Researcher: The target is a GyrI-like domain-containing protein from a Nitrososphaerota archaeon, with this sequence: MLVDFKIKKFSGCRVASITYVGPYREGGDMMREEFNQIVKWARKKGVRTGRWFFFAMLDESEVPDKKRRWEAAIEVKGAKAEAQGGIRFRKLPDQLVASVTFDPEKVSPRVIYYGLEGWLEQLRKDREYKSAGTTREVYTRDPWRSARAWANVEVQVPVKKLR

The starting design is a minibinder of 77 residues: MSEKAERFRALLEQAKAKGVITEEQKQEILRAFQSGDPEEQEAVLYLFLALLRSASENGDKELWRALFDAFREMMSN

Backbone model:
Amino acid sequence: MLVDFKIKKFSGCRVASITYVGPYREGGDMMREEFNQIVKWARKKGVRTGRWFFFAMLDESEVPDKKRRWEAAIEVKGAKAEAQGGIRFRKLPDQLVASVTFDPEKVSPRVIYYGLEGWLEQLRKDREYKSAGTTREVYTRDPWRSARAWANVEVQVPVKKLR
Amino acid sequence: MSEKAERFRALLEQAKAKGVITEEQKQEILRAFQSGDPEEQEAVLYLFLALLRSASENGDKELWRALFDAFREMMSN
């Protein structure tokens, strides 16, 4: 698979989300319970989910680990229902994103995140694009229930064109 | 030899000619690329990240682009 860094258009969607505040939870199941809570809530309330699952690091700058904010979000479709248990509705807008897709079995996520950071800084210095939102990981299915979701991880950073 | 390997080698020669990498570093990068060893490749990818930062700080856009292309090629093995 070619690891390619590109600017692409993200078609917006509506999501139901839960925020966790605290350090990254180790064990390979970060945000698993939060995704499960959204799925269970959607089933109970008759809310139809789409295919997109999002995991975001909400802080754009350094913060203490116990104040760090993380978000699990699932695309939702159709009518809204009453949110419960810390679940919130919000829109992800149509927007440009800097995007890279990779296989974490072949390339360390750390290398990918640093590479993306360096690329975005160069795009800003060249006055082509600047960051315009928080970094997120995007999955086409539940990352904790499908091994296929882990074979192709996309990282996105919202951007705005400068020229 | 493949076209991919020839292109990768040419990118490294450009970096060396501009004094950004040493001959020793060039050979280390080539060994990691040719071996396909994930641990060797990861170590070299961190070297690429440092080289990219240096090229960016020096304002050398042509070198930065060449290094970034090589960086992507290493990861796309």

How does it sit on the target?

Modeller: Binder helices 3 and 4 form the interface. L45, Y46 and L49 of helix 3 lie against a helical patch made of target R110, V111 and Y114. Helix 4 reaches from target D126, past W119, to the loop containing L2 through F5. All the structures and outcomes here are computed predictions, with no experimental check behind them.

Researcher: Taking that design as the running best, what does S56R do?

Modeller: Binder S56, in helix 3, hydrogen bonds to target Q122 and K125. The substitution is predicted to be severely damaging. The mutant has no reliable placement on the target, perhaps because arginine is too long for serine's bonds and brings positive charge near K125.

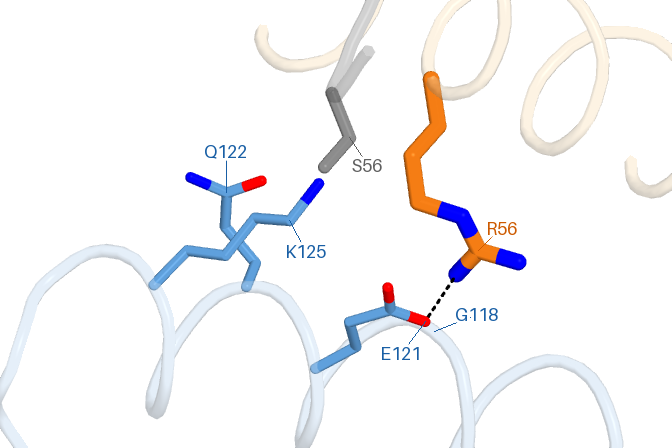
S56R is shown with the old side chain in gray, the new one in orange, and target G118, E121, Q122 and K125 in blue. Each close-up shows one of several predicted models, with close polar atoms joined by dashes; only those that persist from model to model count as bonds in the text.

Researcher: What about L49E, in the same helix?

Modeller: The leucine rests against target Y114. Glutamate is predicted to be very damaging, leaving the binding arrangement uncertain. A charged group probably pays heavily for giving up water to cover an aromatic surface.

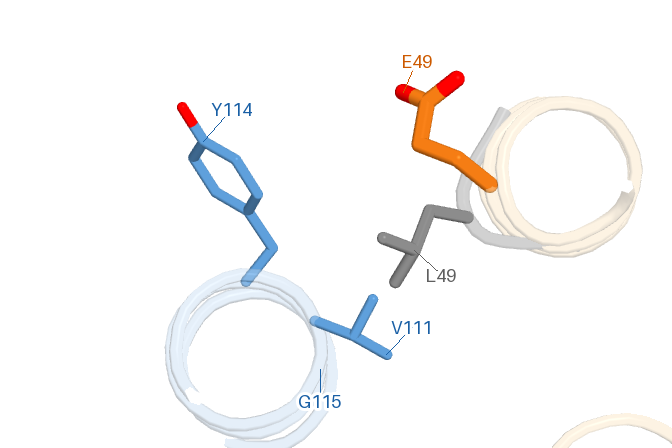
L49E is overlaid on the earlier design's pose beside target V111, Y114 and G115.

Researcher: And F71I, in helix 4?

Modeller: Binder F71 contacts target F5, V111 and G115. This mutant is predicted to be strongly damaging too, and no convincing complex emerges. Glycine has no side chain, so G115 may leave a hollow that a flat phenyl ring fills better than a short, branched isoleucine.

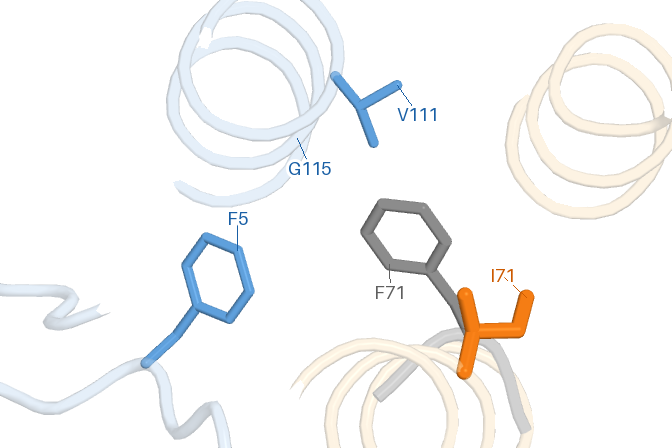
F71I is laid onto the earlier pose with target F5, V111 and G115.

Researcher: How does E42D fare?

Modeller: E42, in binder helix 3, only grazes target S108 and V111. Shortening it is predicted to be highly damaging. The binder's position becomes uncertain even though the charge is preserved, and such faint contacts don't explain why.

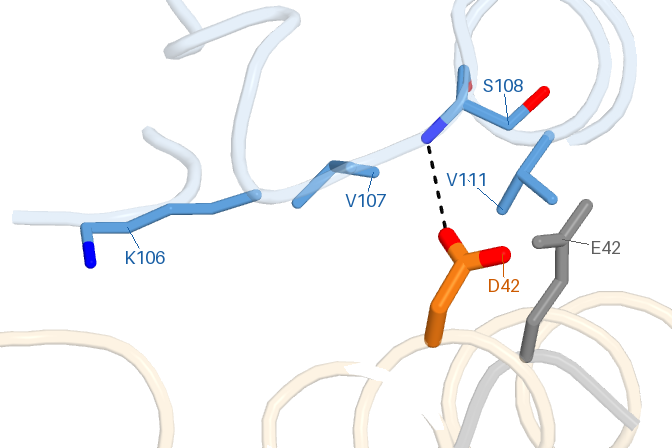
E42D appears with target K106, V107, S108 and V111.

Researcher: What happens with K61L?

Modeller: K61, in binder helix 4, forms a salt bridge with target D126. Leucine there is predicted to be severely damaging, with no dependable binding mode. It cannot pair with the aspartate, which suggests that the charge pair helps locate this end of the helix.

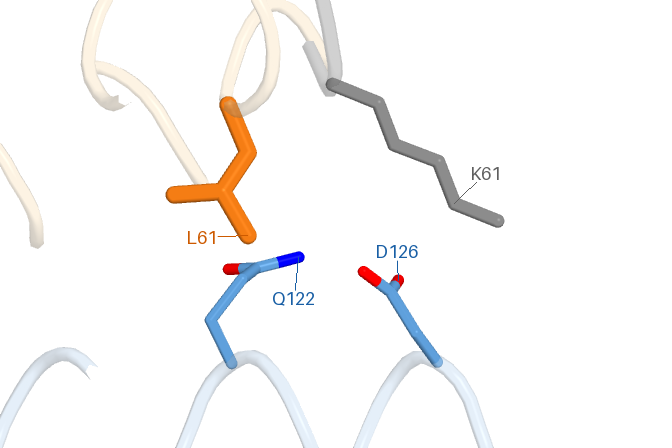
K61L is superimposed on the earlier pose near target Q122 and D126.

Researcher: Further along that helix, what about F68Y?

Modeller: The phenylalanine lies against target F5 and W119. Adding a hydroxyl is predicted to be very damaging, and the mutant cannot be placed with confidence. The site may lack either room or a hydrogen bond partner for a polar tip.

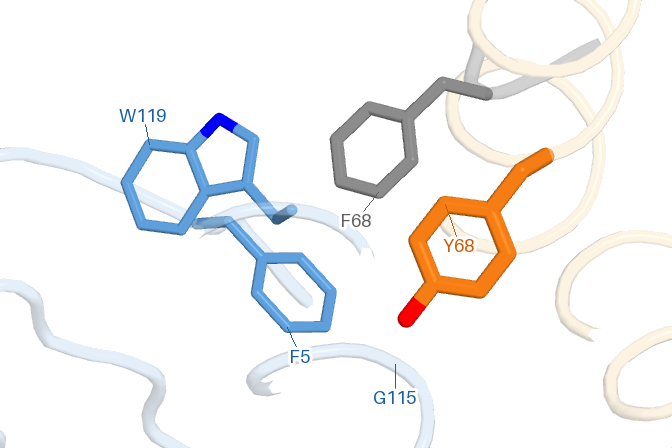
F68Y is overlaid on the earlier pose with target F5, G115 and W119.

Researcher: Back at position 71, how does F71L do?

Modeller: It replaces the ring that meets target F5, V111 and G115. Like isoleucine, leucine is predicted to be strongly damaging and gives no trustworthy arrangement. With either branching pattern, hydrophobicity alone seems insufficient without phenylalanine's shape and reach.

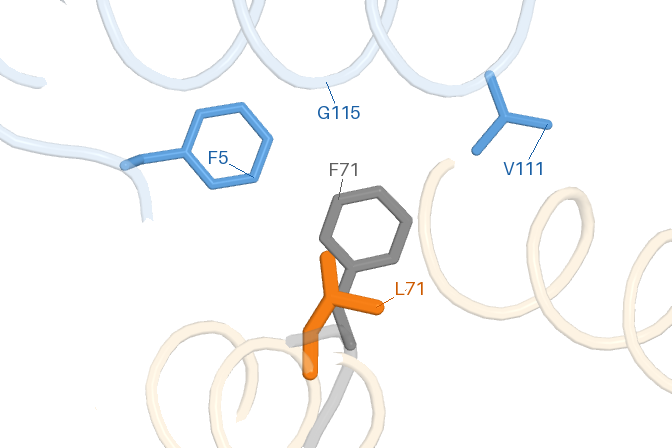
F71L is laid onto the earlier pose beside target F5, V111 and G115.

Researcher: And F68M?

Modeller: Here the ring touching target F5 and W119 becomes a flexible chain. The prediction is that this is highly damaging, with the complex left unresolved. Taken with tyrosine, it suggests a preference for a flat, wholly nonpolar side chain. The starting design is still the running best.

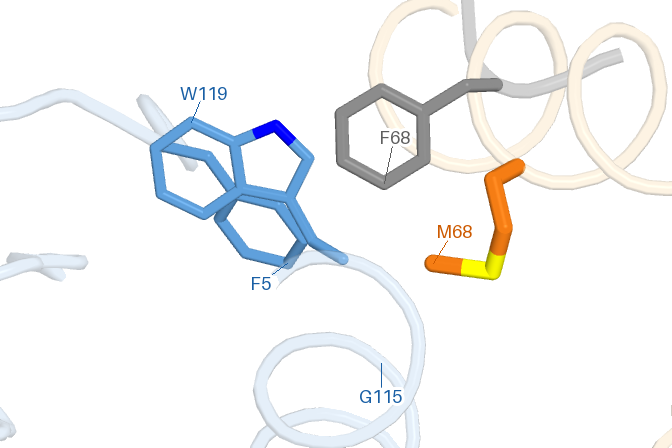
F68M is shown with target F5, G115 and W119.

Researcher: What does R72K do?

Modeller: R72, in binder helix 4, makes a salt bridge with target D4 and leans against F5. Lysine is predicted to be advantageous, so this mutant becomes the running best. K72 keeps both interactions. Its slimmer end may fit the target loop more comfortably, but the contacts themselves don't explain the gain.

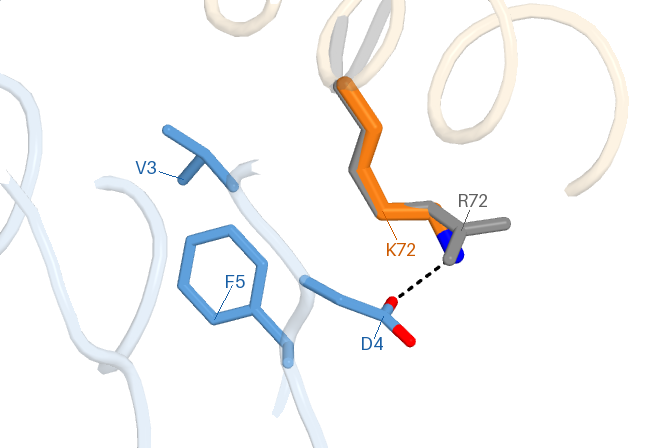
R72K appears beside target V3, D4 and F5.

Researcher: With K72 in place, how does S56R fare?

Modeller: In this design, S56 hydrogen bonds to target Q122 and K125, and its backbone also bonds to K125. Arginine is again predicted to be severely damaging. No reliable complex forms in the prediction, plausibly because of the same crowding and charge repulsion.

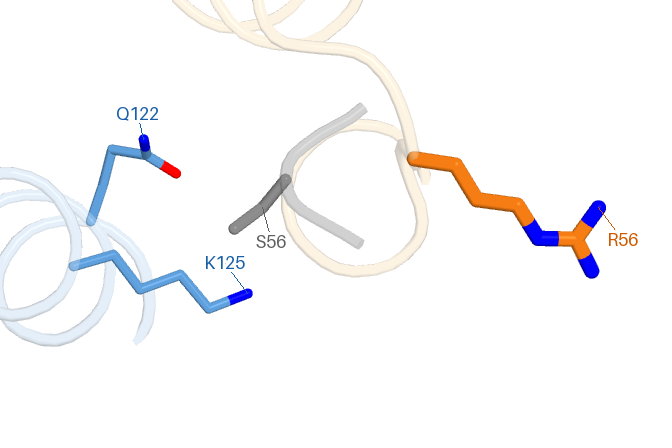
S56R is overlaid on the earlier pose with target Q122 and K125.

Researcher: What about F71Y on the running best?

Modeller: F71 still sits against target F5, V111 and G115. Tyrosine is predicted to be very damaging. It retains those contacts and adds a hydrogen bond to the backbone of V111, while binder Y46 loses touch with target R110. Burying the hydroxyl may cost more than the new bond returns, so even a similar ring can be a poor replacement.

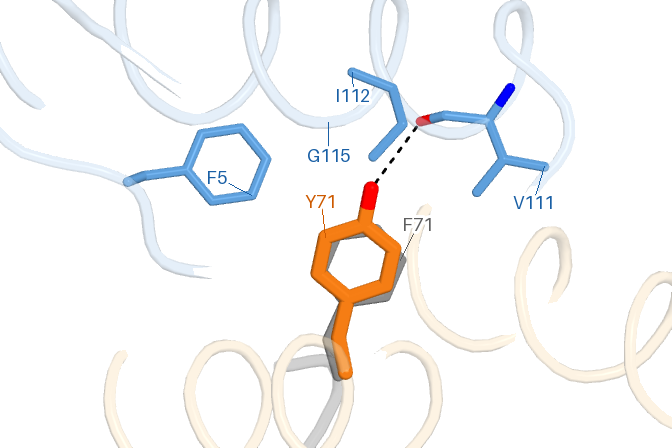
F71Y is shown among target F5, V111, I112 and G115.

Researcher: And L49H?

Modeller: This replaces the leucine lying against target Y114, and it is predicted to be strongly damaging. Where the mutant would sit is unclear. Histidine and glutamate are both more polar than leucine and differently shaped, so this patch probably favors a nonpolar partner that fits closely.

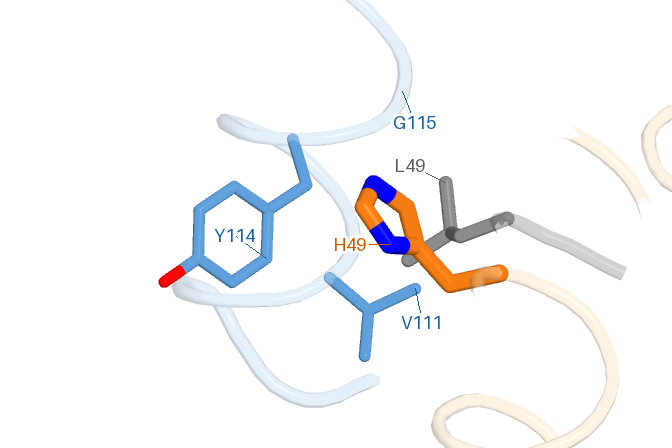
L49H appears with target V111, Y114 and G115.

Researcher: How does A66T compare?

Modeller: A66, in binder helix 4, has no consistent contact with the target. The substitution is predicted to be advantageous, and T66 joins K72 in the running best. Threonine makes no lasting target contact either, so the contacts leave the gain unexplained. Binder Y46 loses its contact with target R110 here too, which suggests that this loss alone does not account for the F71Y result.

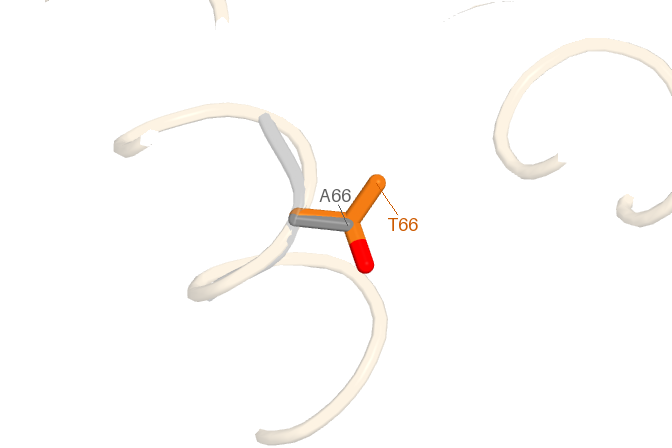
A66T is shown with no target residue near enough to be drawn.

Researcher: What happens with M75V?

Modeller: M75, near the end of binder helix 4, touches target V3, F5 and V107. Valine is predicted to be tolerated, with essentially no change, and the running best keeps methionine. V75 still meets V3 and V107 but no longer reaches F5. That contact may be dispensable because binder F68, F71 and K72 also cover F5.

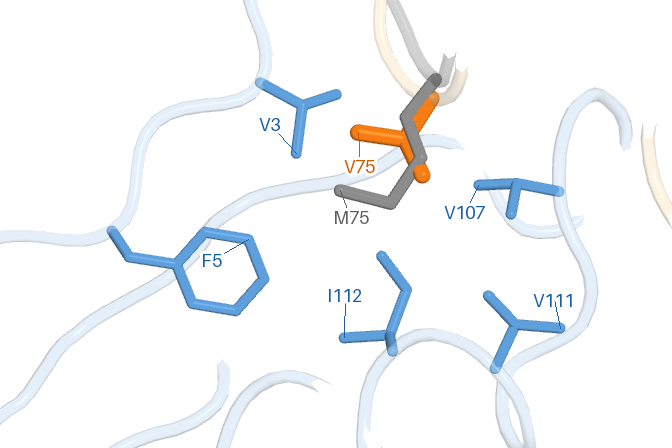
M75V is shown with target V3, F5, V107, V111 and I112.

Researcher: And S56R alongside both T66 and K72?

Modeller: The serine still bonds to target Q122 and K125, including through its own backbone to K125. Once more, the substitution is predicted to be severely damaging, without a credible placement. The same result in each background points to a local mismatch for arginine.

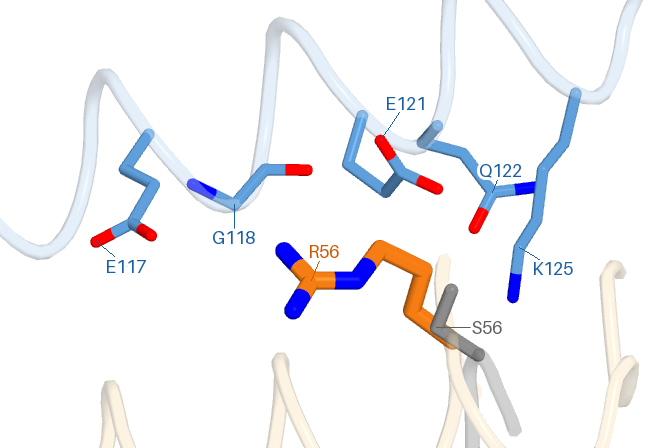
S56R appears with target E117, G118, E121, Q122 and K125.

Researcher: What does W64N do?

Modeller: W64, in binder helix 4, lies against target W119 and Q122. Asparagine is predicted to be highly damaging, and the binding geometry becomes uncertain. A small polar amide probably cannot replace the broad surface that tryptophan offers the target helix.

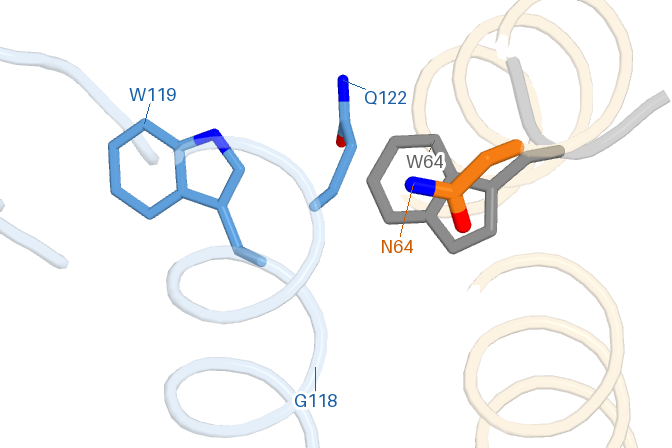
W64N is shown beside target G118, W119 and Q122.

Researcher: How about S76E?

Modeller: S76, at the tip of binder helix 4, touches target L2 and hydrogen bonds to the backbone of V3. Glutamate is predicted to be damaging. It preserves both interactions and adds packing against V3, but binder K72 loses its salt bridge with target D4. The longer, acidic side chain may compete for the lysine or repel D4.

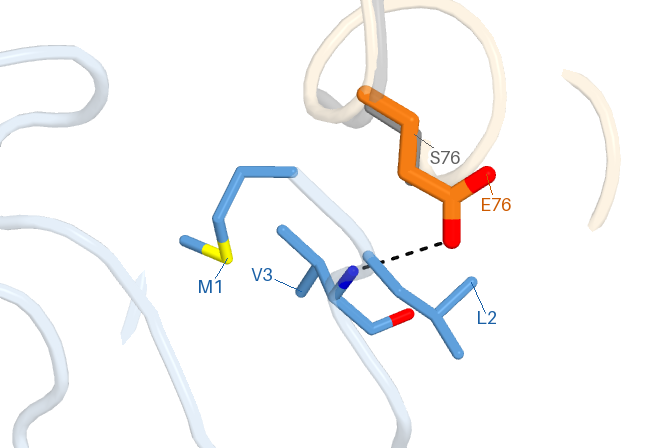
S76E appears next to target M1, L2 and V3.

Researcher: And S76I?

Modeller: It replaces the same serine, beside target L2 and the V3 backbone. This substitution is predicted to be very damaging, with no well-defined complex. Isoleucine is bulky and its side chain cannot hydrogen bond. Together with glutamate, it suggests that a small, neutral, polar residue suits this spot.

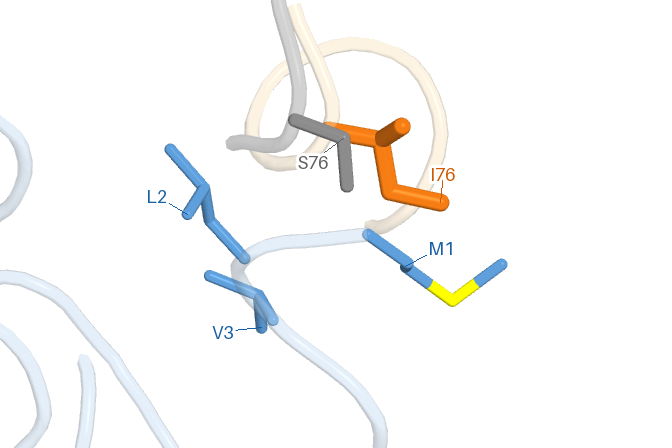
S76I is shown with target M1, L2 and V3.

Researcher: What about S54Q?

Modeller: S54, in binder helix 3, makes no sustained contact with the target. Glutamine is predicted to be tolerated, leaving things about level, and is not carried forward. It also stays out of steady contact, which probably explains the indifference.

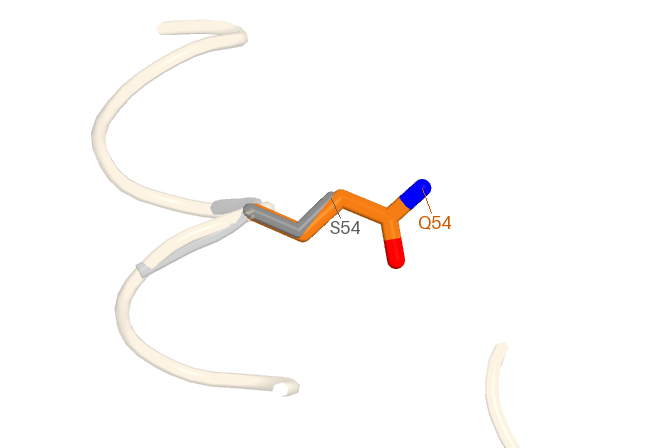
S54Q is shown without target residues, as none lies close enough to draw.

Researcher: Which design is best overall?

Modeller: The one carrying A66T and R72K, a combination predicted to be strongly advantageous over the start, with a confidently modelled interface: MSEKAERFRALLEQAKAKGVITEEQKQEILRAFQSGDPEEQEAVLYLFLALLRSASENGDKELWRTLFDAFKEMMSN

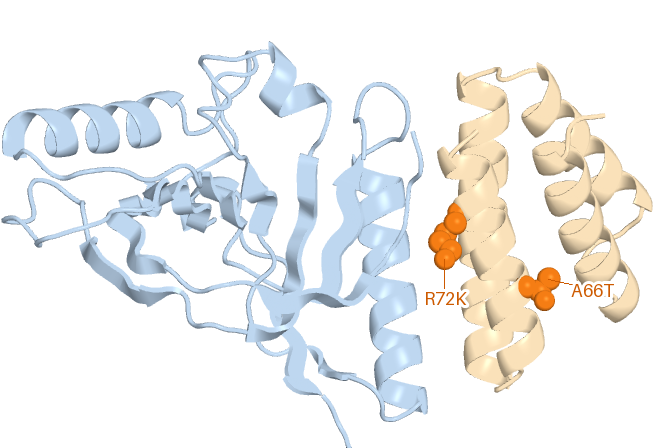
The whole final complex is shown with the target in pale blue, the binder in pale orange, and the A66T and R72K side chains as orange spheres.

Researcher: So what does this target want from a binder?

Modeller: The predictions favor a closely fitted nonpolar core. Binder F68 and F71 cover the surface made by target F5, V111, G115 and W119, and both positions prefer phenylalanine to tyrosine or to the non-aromatic replacements tried. Binder W64 supplies a broad ring against target W119 and Q122, while L49 gives target V111 and Y114 a nonpolar partner. Binder L45 and Y46 share that patch, though no mutant tests them.

Around the core, they favor lysines at binder positions 61 and 72, paired with target D126 and D4, and small hydrogen-bonding serines at 56 and 76. Position 75 accepts either methionine or valine. Glutamate at 42 and threonine at 66 are also preferred, for reasons the contacts don't reveal.

The predictions argue against polar groups at 49, 68 and 71, a small polar residue at 64, arginine at 56, losing the charge at 61, and bulk or negative charge at 76. They also caution against judging by added contacts, since F71Y and S76E each gain an interaction and are still predicted to be damaging.